# Mutating a helical minibinder against a Collinsella nucleotidyltransferase domain

An aspartate stood at the middle of the site, a charged residue among the leucine and isoleucine side chains of an exposed helix. It belonged to the target, a polymerase beta nucleotidyltransferase domain-containing protein from Collinsella.

Target sequence: MLSADELDCIRRVCLDHPYVRELYLFGSRARGTQRASSDYDFYARFDEDLMQTRVNHLKLIDELISALRQRVDLMRGEVWSSRDEGLKSEIERDGALVYDRDAQ

Starting minibinder, 88 residues: MSRRERRRRRRRFLLFRLNFLRNRKKDLEEATRDYEEAKEEVEKNPGEDSSKKELKKLEKARKELEELREFLGKMMKKVRRELEEVEE

Computed backbone of the complex, before any changes:
């Protein structure tokens, strides 16, 4: 589970990126089995009406890396395919909502 | 934690971040390719109707390439400056 400080860092980053609708944590940190060196695994739902570019994706990743001081993986979540069902099931099972734009 | 240990940890993190940014050169190459492909499509089909749609794609690709170049250049410069400060 994330600390209050970690959640605050995530909130501040996401507020600067209005195209982020929801951010979910999954993987070891969501399950509570992480080590200090474990990655942060995120899944994001984006606002498709706002400009979503490769640059915006990279900016978000870099700012999360900087704020959390750890490696970050960020999955785009607007499209699901049958090839992604294992990952989708993991996120549906273990995913924790850590940022919601509408709740700000 | 000692000042020396704090400095080593910060240096290690900044090197990691620099490597992350260096690996984004692949993203820059892909954005360049997208721009060049969009430019070729416009040049192949100079007609009015398809050109309007293709011109929008070209402008989007051009803007993305320019923004990516600016982002990577700015961030690489910032991280290198911070590394110099740690090593003073």
């Amino acid at each position: 589970m994330l600390s209050a400080d970690e959640l605050d860092c995530i909130r501040r980053v996401c507020l600067d990126h209005p195209y982020v609708r929801e951010l979910y944590l999954f993987g070891s940190r969501a399950r509570g089995t992480q080590r200090a060196s474990s990655d942060y695994d995120f899944y994001a739902r984006f606002d498709e009406d706002l400009m979503q570019t490769r640059v915006n994706h990279l900016k978000l990743i870099d700012e999360l890396i900087s704020a959390l001081r750890q490696r970050v993986d960020l999955m785009r979540g607007e499209v699901w395919s049958s090839r992604d069902e294992g990952l989708k099931s993991e996120i549906e099972r273990d995913g924790a909502l850590v940022y919601d734009r509408d709740a700000q | 934690m000692s000042r020396r240990e704090r400095r080593r940890r910060r240096r290690r993190f900044l090197l990691f971040r620099l490597n992350f940014l260096r690996n984004r050169k692949k993203d820059l190459e892909e954005a360049t390719r997208d721009y060049e492909e969009a430019k070729e499509e416009v040049e192949k089909n100079p007609g009015e109707d398809s050109s309007k749609k293709e011109l929008k794609k070209l402008e989007k690709a051009r803007k993305e390439l320019e923004e990516l170049r600016e982002f990577l250049g700015k961030m690489m410069k910032k991280v290198r400056r911070e590394l110099e400060e740690v090593e003073e």

However plausible they seem, all structures and binding effects here were predicted, not measured.

From the binder's first helix, Arg17 formed a salt bridge with that aspartate, target Asp62, while binder Phe13, Phe16 and Phe20 gathered around target Ile65. From the second helix, Phe71 lay across target Val55, Leu58, Lys59 and Asp62. At one end of the site, binder Asp34 and Glu64 paired with target Arg54. Each candidate was made from the incumbent, the best design up to that point, and all mutations were in the binder.

## The acidic residues facing target Arg54 and Val55

The first candidate, D34S+E67R, was predicted to bind worse than the starting design. It removed the Asp34 carboxylate that had paired with target Arg54 and reversed the charge of binder Glu67, which had rested on target Val55. No reliable pose emerged, and the two mutations' effects could not be separated.

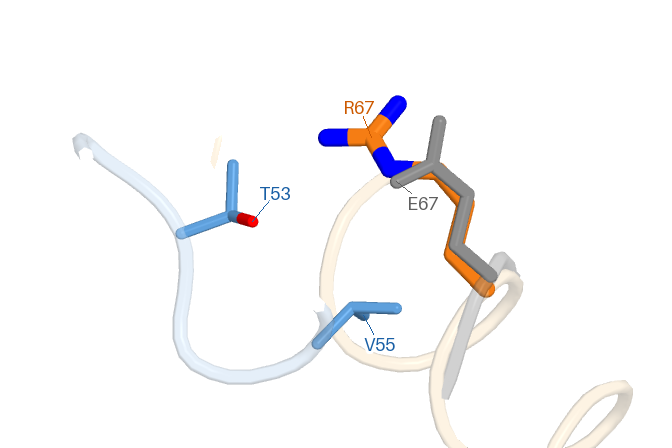
E67R near target Thr53 and Val55, with the old side chain in gray, the new one in orange and target residues in blue. Each close-up shows one of several predicted models, with close polar atoms joined by dashes; the text counts only contacts that most of the models share.

For E64W, the predicted effect was strongly negative. Binder Glu64 had lain against target Thr53 and Arg54, hydrogen bonding to the arginine's backbone and pairing with its charge. The mutant could not be placed with confidence, but a bulky indole presumably made a poor substitute for a carboxylate against this polar loop.

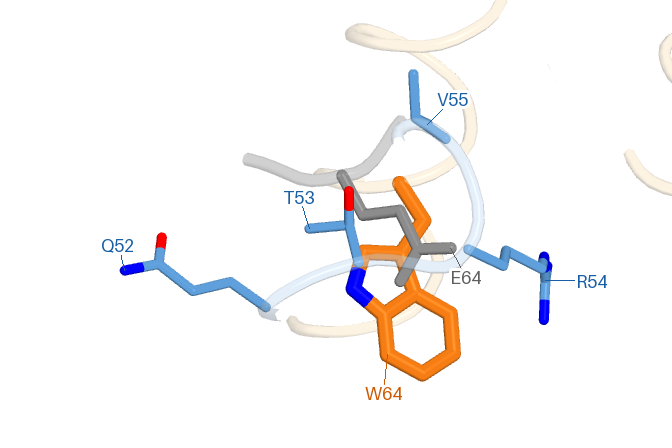
E64W beside target Gln52, Thr53, Arg54 and Val55.

D27E+D34R came out level in the prediction and was not kept. Binder Glu27 touched target Leu58 as the aspartate had. Binder Arg34 lay against target Arg54, replacing a salt bridge with neighbouring like charges. Tolerance of that reversal suggested that the Asp34 bridge was dispensable.

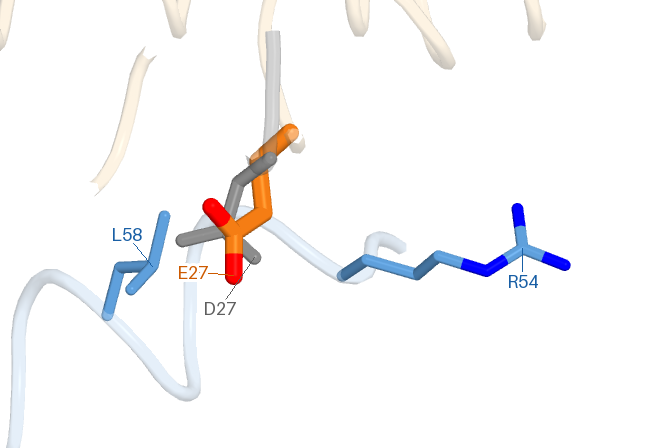
D27E with target Arg54 and Leu58.

E64K was predicted to weaken binding greatly. Lysine could neither accept the backbone hydrogen bond from target Arg54 nor complement its charge, and no dependable complex was obtained. Charge reversal thus appeared much more costly at binder position 64 than at 34.

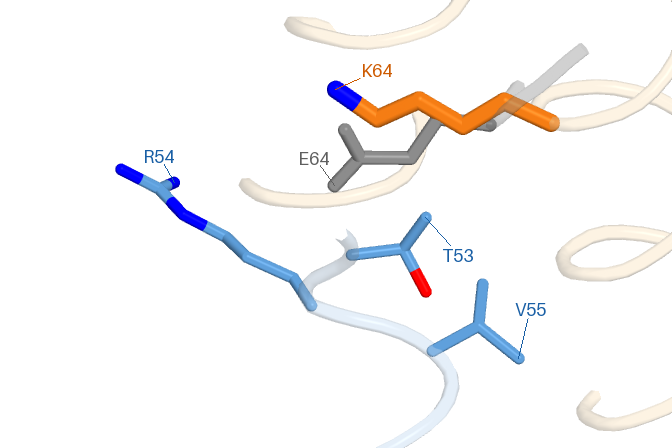
E64K next to target Thr53, Arg54 and Val55.

## The target helix from Leu58 to Ile65

F20I+L68I left predicted binding about unchanged, so the starting design stayed. Binder Phe20 had covered target Ile61, Asp62 and Ile65, whereas Ile20 only grazed Ile65 and Arg71, and binder Phe16 also slipped off Ile65. Meanwhile, binder Ile68 settled against target Arg54, Val55 and Leu58, where the leucine had hardly reached. A gain on one helix may have offset a loss on the other.

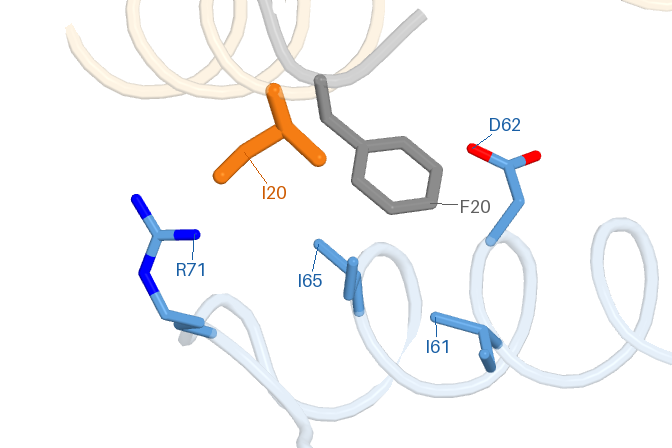
F20I among target Ile61, Asp62, Ile65 and Arg71.

The predicted effect of L21H+A31W was neutral, and the pair was set aside. Both binder positions had been marginal, but His21 now hydrogen bonded to target Asp62 and Trp31 leaned on target Arg54 and Leu58. Binder Glu67 gained a salt bridge to target Lys59, and binder Leu68 reached Leu58. In exchange, binder Asp27 and Phe71 left Leu58 and the Asp34 bridge opened, so contact seemed merely redistributed.

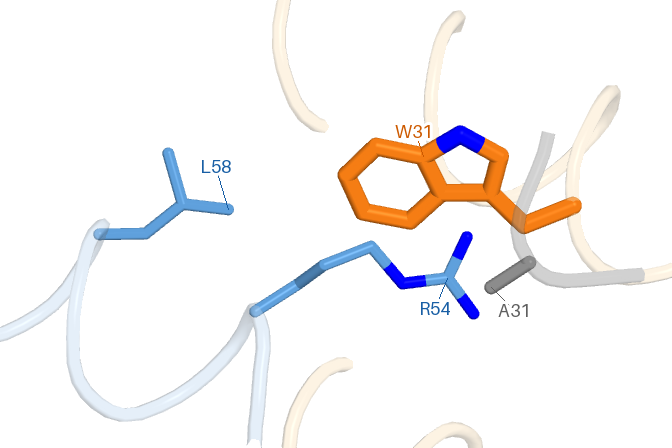
A31W with target Arg54 and Leu58.

F16W+R17H came out far ahead in the prediction and became the incumbent. Binder Trp16 kept the phenylalanine's partners, target Ile65 and Arg71, while offering a broader ring. Binder His17 traded the salt bridge with target Asp62 for a hydrogen bond and also pressed against Ile65. Elsewhere, binder Phe13 reached target Gln70 and binder Met75 met Asp62. Fuller burial of the hydrophobic Ile65 was a plausible cause, though neither mutation was tested alone.

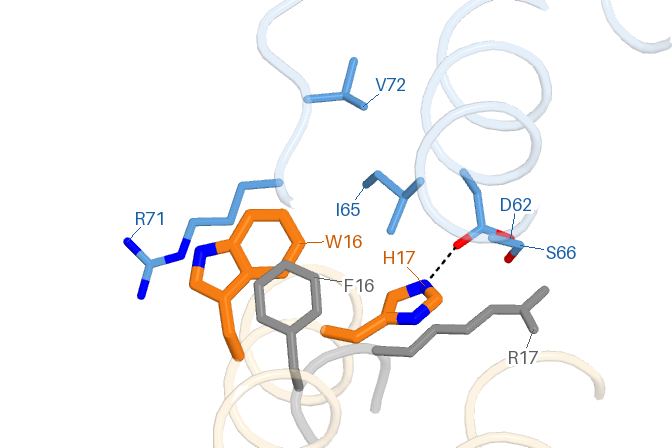
F16W+R17H with target Asp62, Ile65, Ser66, Arg71 and Val72.

Against this new incumbent, F13D+D27Q was predicted to bind far worse. Binder Phe13 had spanned target Ile65, Arg69 and Gln70, but Asp13 merely brushed the latter two and formed no salt bridge with the arginine. Binder position 27 stayed at the fringe of target Arg54, and binder Glu67 gained a bridge to target Lys59. Lost aromatic cover was the likelier explanation, although the pairing left that unproven.

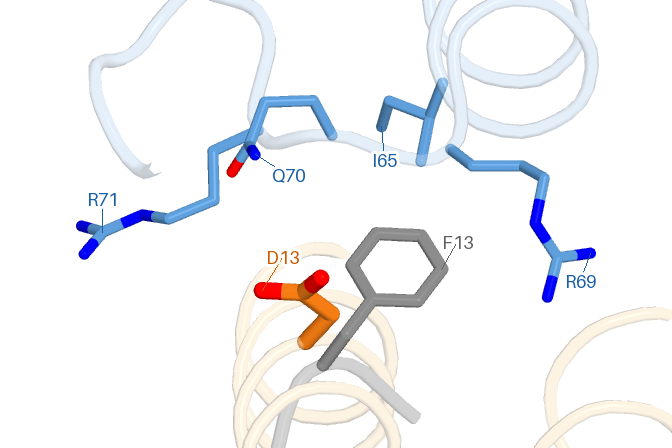
F13D facing target Ile65, Arg69, Gln70 and Arg71.

## The flank around target Arg54 and Leu58

R24I had a large negative effect on predicted binding. Isoleucine contacted target Leu58 just as arginine had, yet binder Asp34 and Glu64 both lost their salt bridges to target Arg54. Binder Arg24 may have helped organize this charged end of the interface, since the local contact did not explain the drop.

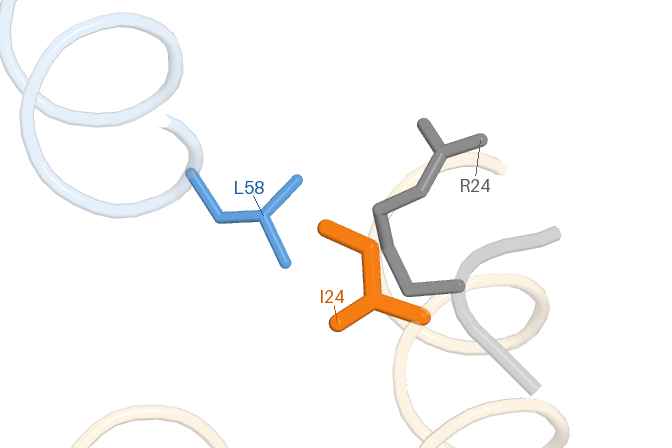
R24I beside target Leu58.

E67W+L68F fell far behind the incumbent in the prediction. Binder Glu67 and Leu68 had both rested on target Val55, and with aromatic rings in their place no trustworthy pose was found. Crowding around the small valine was possible, but could not be confirmed or assigned to either ring.

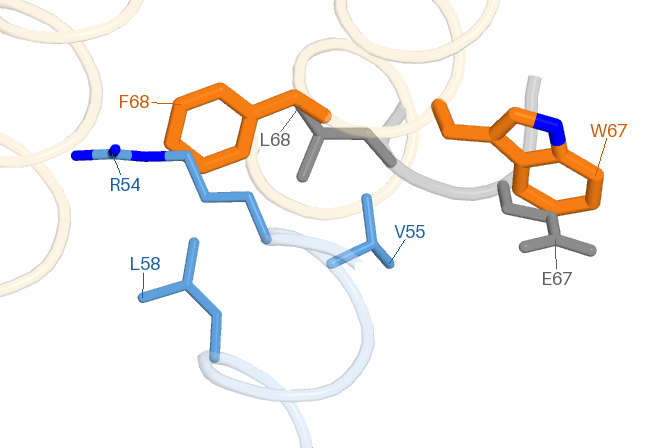
E67W+L68F near target Arg54, Val55 and Leu58.

With E30M+E64K, binding was predicted to weaken sharply, and the binder's placement was again uncertain. Binder Glu30 had scarcely met target Arg54, whereas Glu64 had paired with it and touched target Thr53. Because E64K alone had done similar harm to the starting design, it was probably sufficient here.

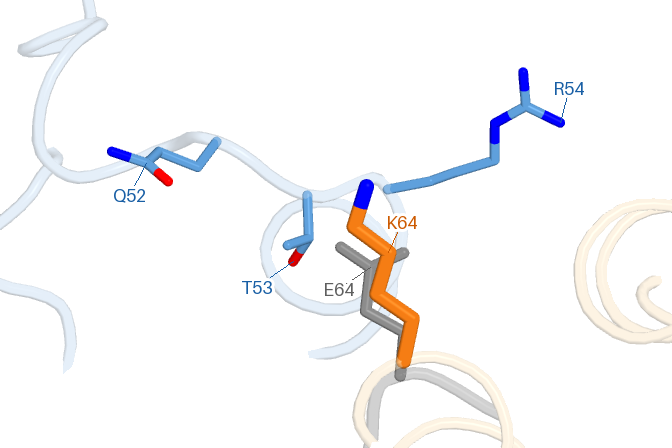
E64K with target Gln52, Thr53 and Arg54.

The A31I candidate was predicted to bind worse. The larger side chain turned a glancing contact with target Arg54 into a firm one, and binder Leu68 gained target Leu58, but binder Glu64 lost its bridge to Arg54. The branched isoleucine may have nudged the arginine into a less favorable position.

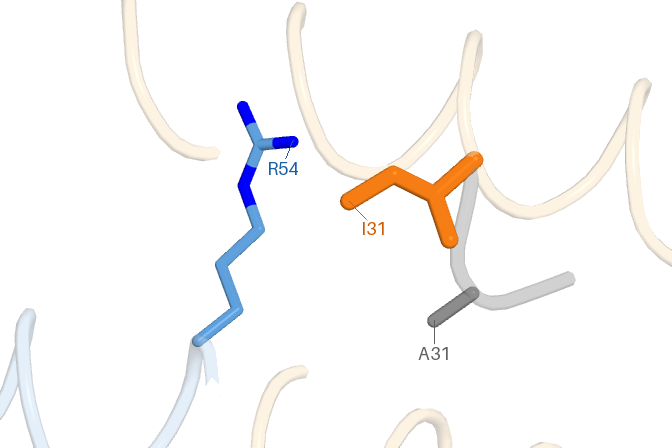
A31I next to target Arg54.

## The binder's second helix and the surroundings of target Asp62

F71Y was predicted to strengthen binding and was carried forward. The ring stayed against target Leu58, Lys59 and Asp62, and its new hydroxyl hydrogen bonded to Asp62. Binder Glu64 gained contact with target Val55 and binder Glu67 bridged to Lys59, while binder Met75 left Asp62. Tyrosine probably suited this spot because it gave the carboxylate a donor without sacrificing aromatic packing.

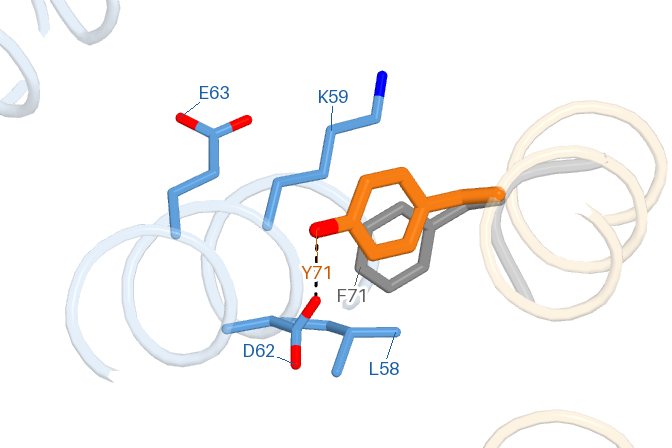
F71Y with target Leu58, Lys59, Asp62 and Glu63.

S51G came out ahead in the prediction and joined the incumbent. Neither serine nor glycine at this second-helix position made lasting contact with the target. Elsewhere, binder His17, Asp27 and Ala31 gained packing against target Asp62, Leu58 and Val55, respectively. Binder Phe20 left Leu58, and binder Glu64 lost both its packing and its salt bridge with target Arg54, so that bridge was evidently not essential. The benefit was presumably indirect, perhaps a small change in how the helices sat.

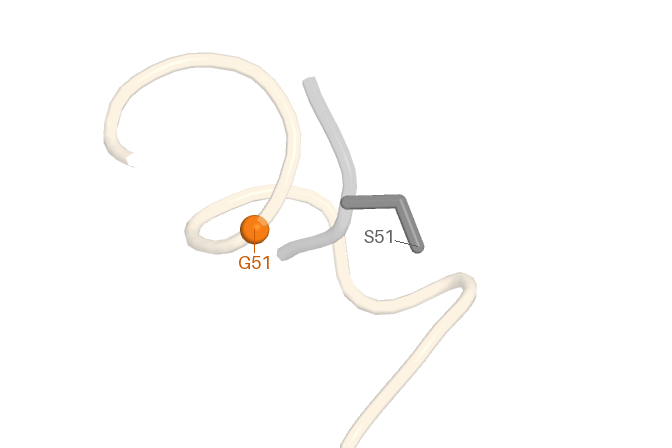
S51G, with the old binder laid onto the new pose and no target residue near enough to draw.

For H17K+K57S, predicted binding was far worse. Binder Lys17 formed a salt bridge with target Asp62, hydrogen bonded to Ser66 and still touched Ile65, while binder Ser57 gave up a faint contact with target Gln52. The pose shifted: binder Phe20 moved from Asp62 to target Leu58, binder Tyr71 and Glu67 gained target Leu58 and Val55, and binder Asp27 and Ala31 lost those same partners. As with the original arginine, a long cation at position 17 seemed less suitable than histidine, though neither comparison isolated it.

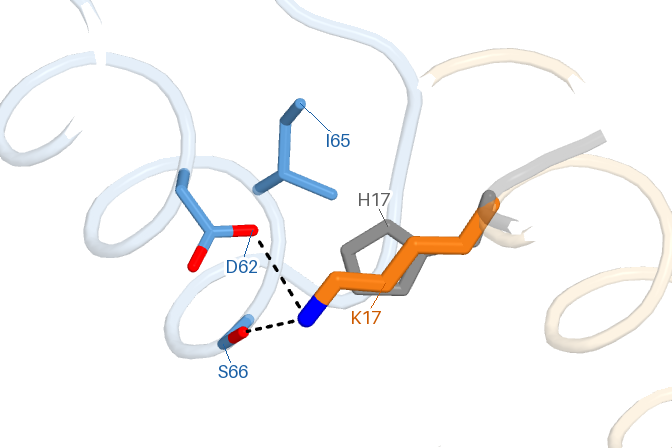
H17K beside target Asp62, Ile65 and Ser66.

The predicted effect of E30D+K57R was negative. Both mutations conserved charge, but binder positions 30 and 57 lost their slight contacts with target Arg54 and Gln52, respectively. The packing that binder His17, Asp27 and Ala31 had gained with S51G also disappeared. The contacts did not reveal how such peripheral changes spread.

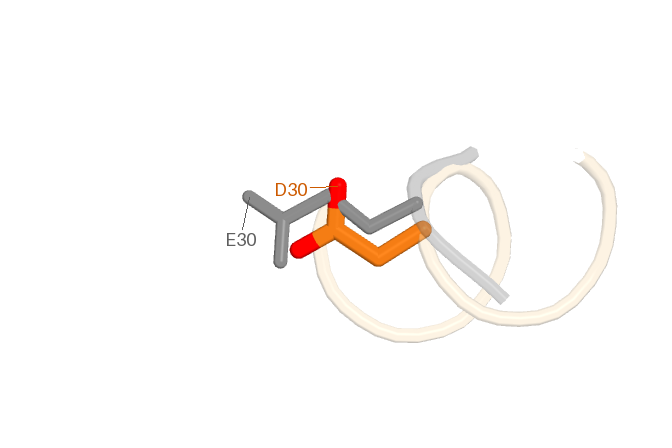
E30D, with the old binder superimposed on the new pose and no target residue within drawing range.

Y71H+M75R was predicted to weaken binding by a wide margin. Binder His71 still touched target Lys59 and hydrogen bonded to Asp62, but lost the tyrosine's packing and backbone hydrogen bond at target Glu63. Binder Arg75 bridged to Asp62 and hydrogen bonded to target Ser66, both of which methionine had only skimmed. Binder Glu64 and Glu67 gained target Val55 and Lys59, while the packing acquired with S51G vanished again. The added polar contacts apparently could not make up for the shorter ring, or the arginine itself disturbed the fit.

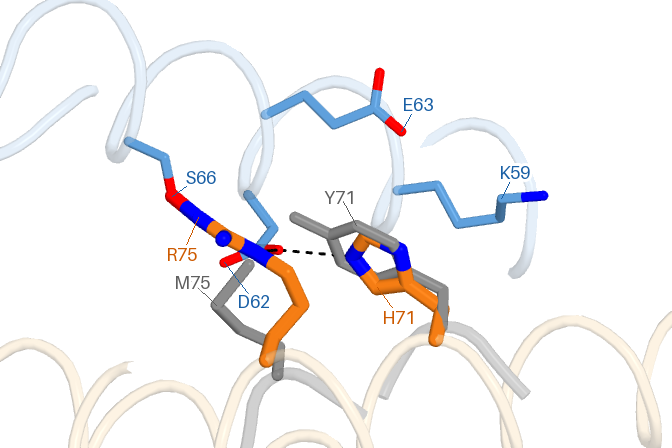
Y71H+M75R with target Lys59, Asp62, Glu63 and Ser66.

## The whole interface

The best design carried F16W+R17H+S51G+F71Y. It was predicted to bind far better than the start, with a confidently modelled interface.

Final sequence: MSRRERRRRRRRFLLWHLNFLRNRKKDLEEATRDYEEAKEEVEKNPGEDSGKKELKKLEKARKELEELREYLGKMMKKVRRELEEVEE

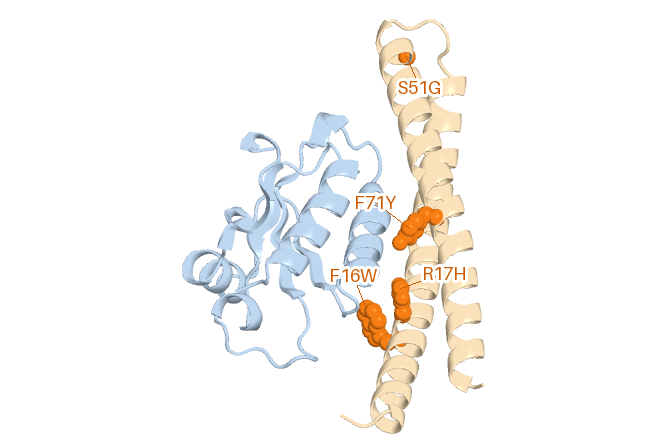
The final complex, with the target in pale blue, the binder in pale orange and side chains that differ from the start as orange spheres.

The predictions favored an aromatic cluster around target Ile65, built from binder Phe13, Trp16, His17 and Phe20, although position 20 tolerated isoleucine alongside L68I. At target Asp62, they favored hydrogen-bonding rings, binder His17 and Tyr71, over designs offering a salt bridge from position 17 or 75. Along target Val55 and Leu58, the preferred binder residues were Arg24, a small Ala31 and an aliphatic residue at 68, with glycine at 51 away from the interface. Binder position 64 did best as glutamate, which finished hydrogen bonded to the target loop at Gln52 and Thr53.

The clearest things to avoid were tryptophan or lysine at binder position 64 and isoleucine at 24 or 31. Aspartate at 13, histidine at 71, arginine at 67 and added rings at 67 and 68 were also disfavored, though only ever tested in pairs. Overall, the predictions favored rings that combined packing with hydrogen bonding, and gave no consistent reward for extra salt bridges.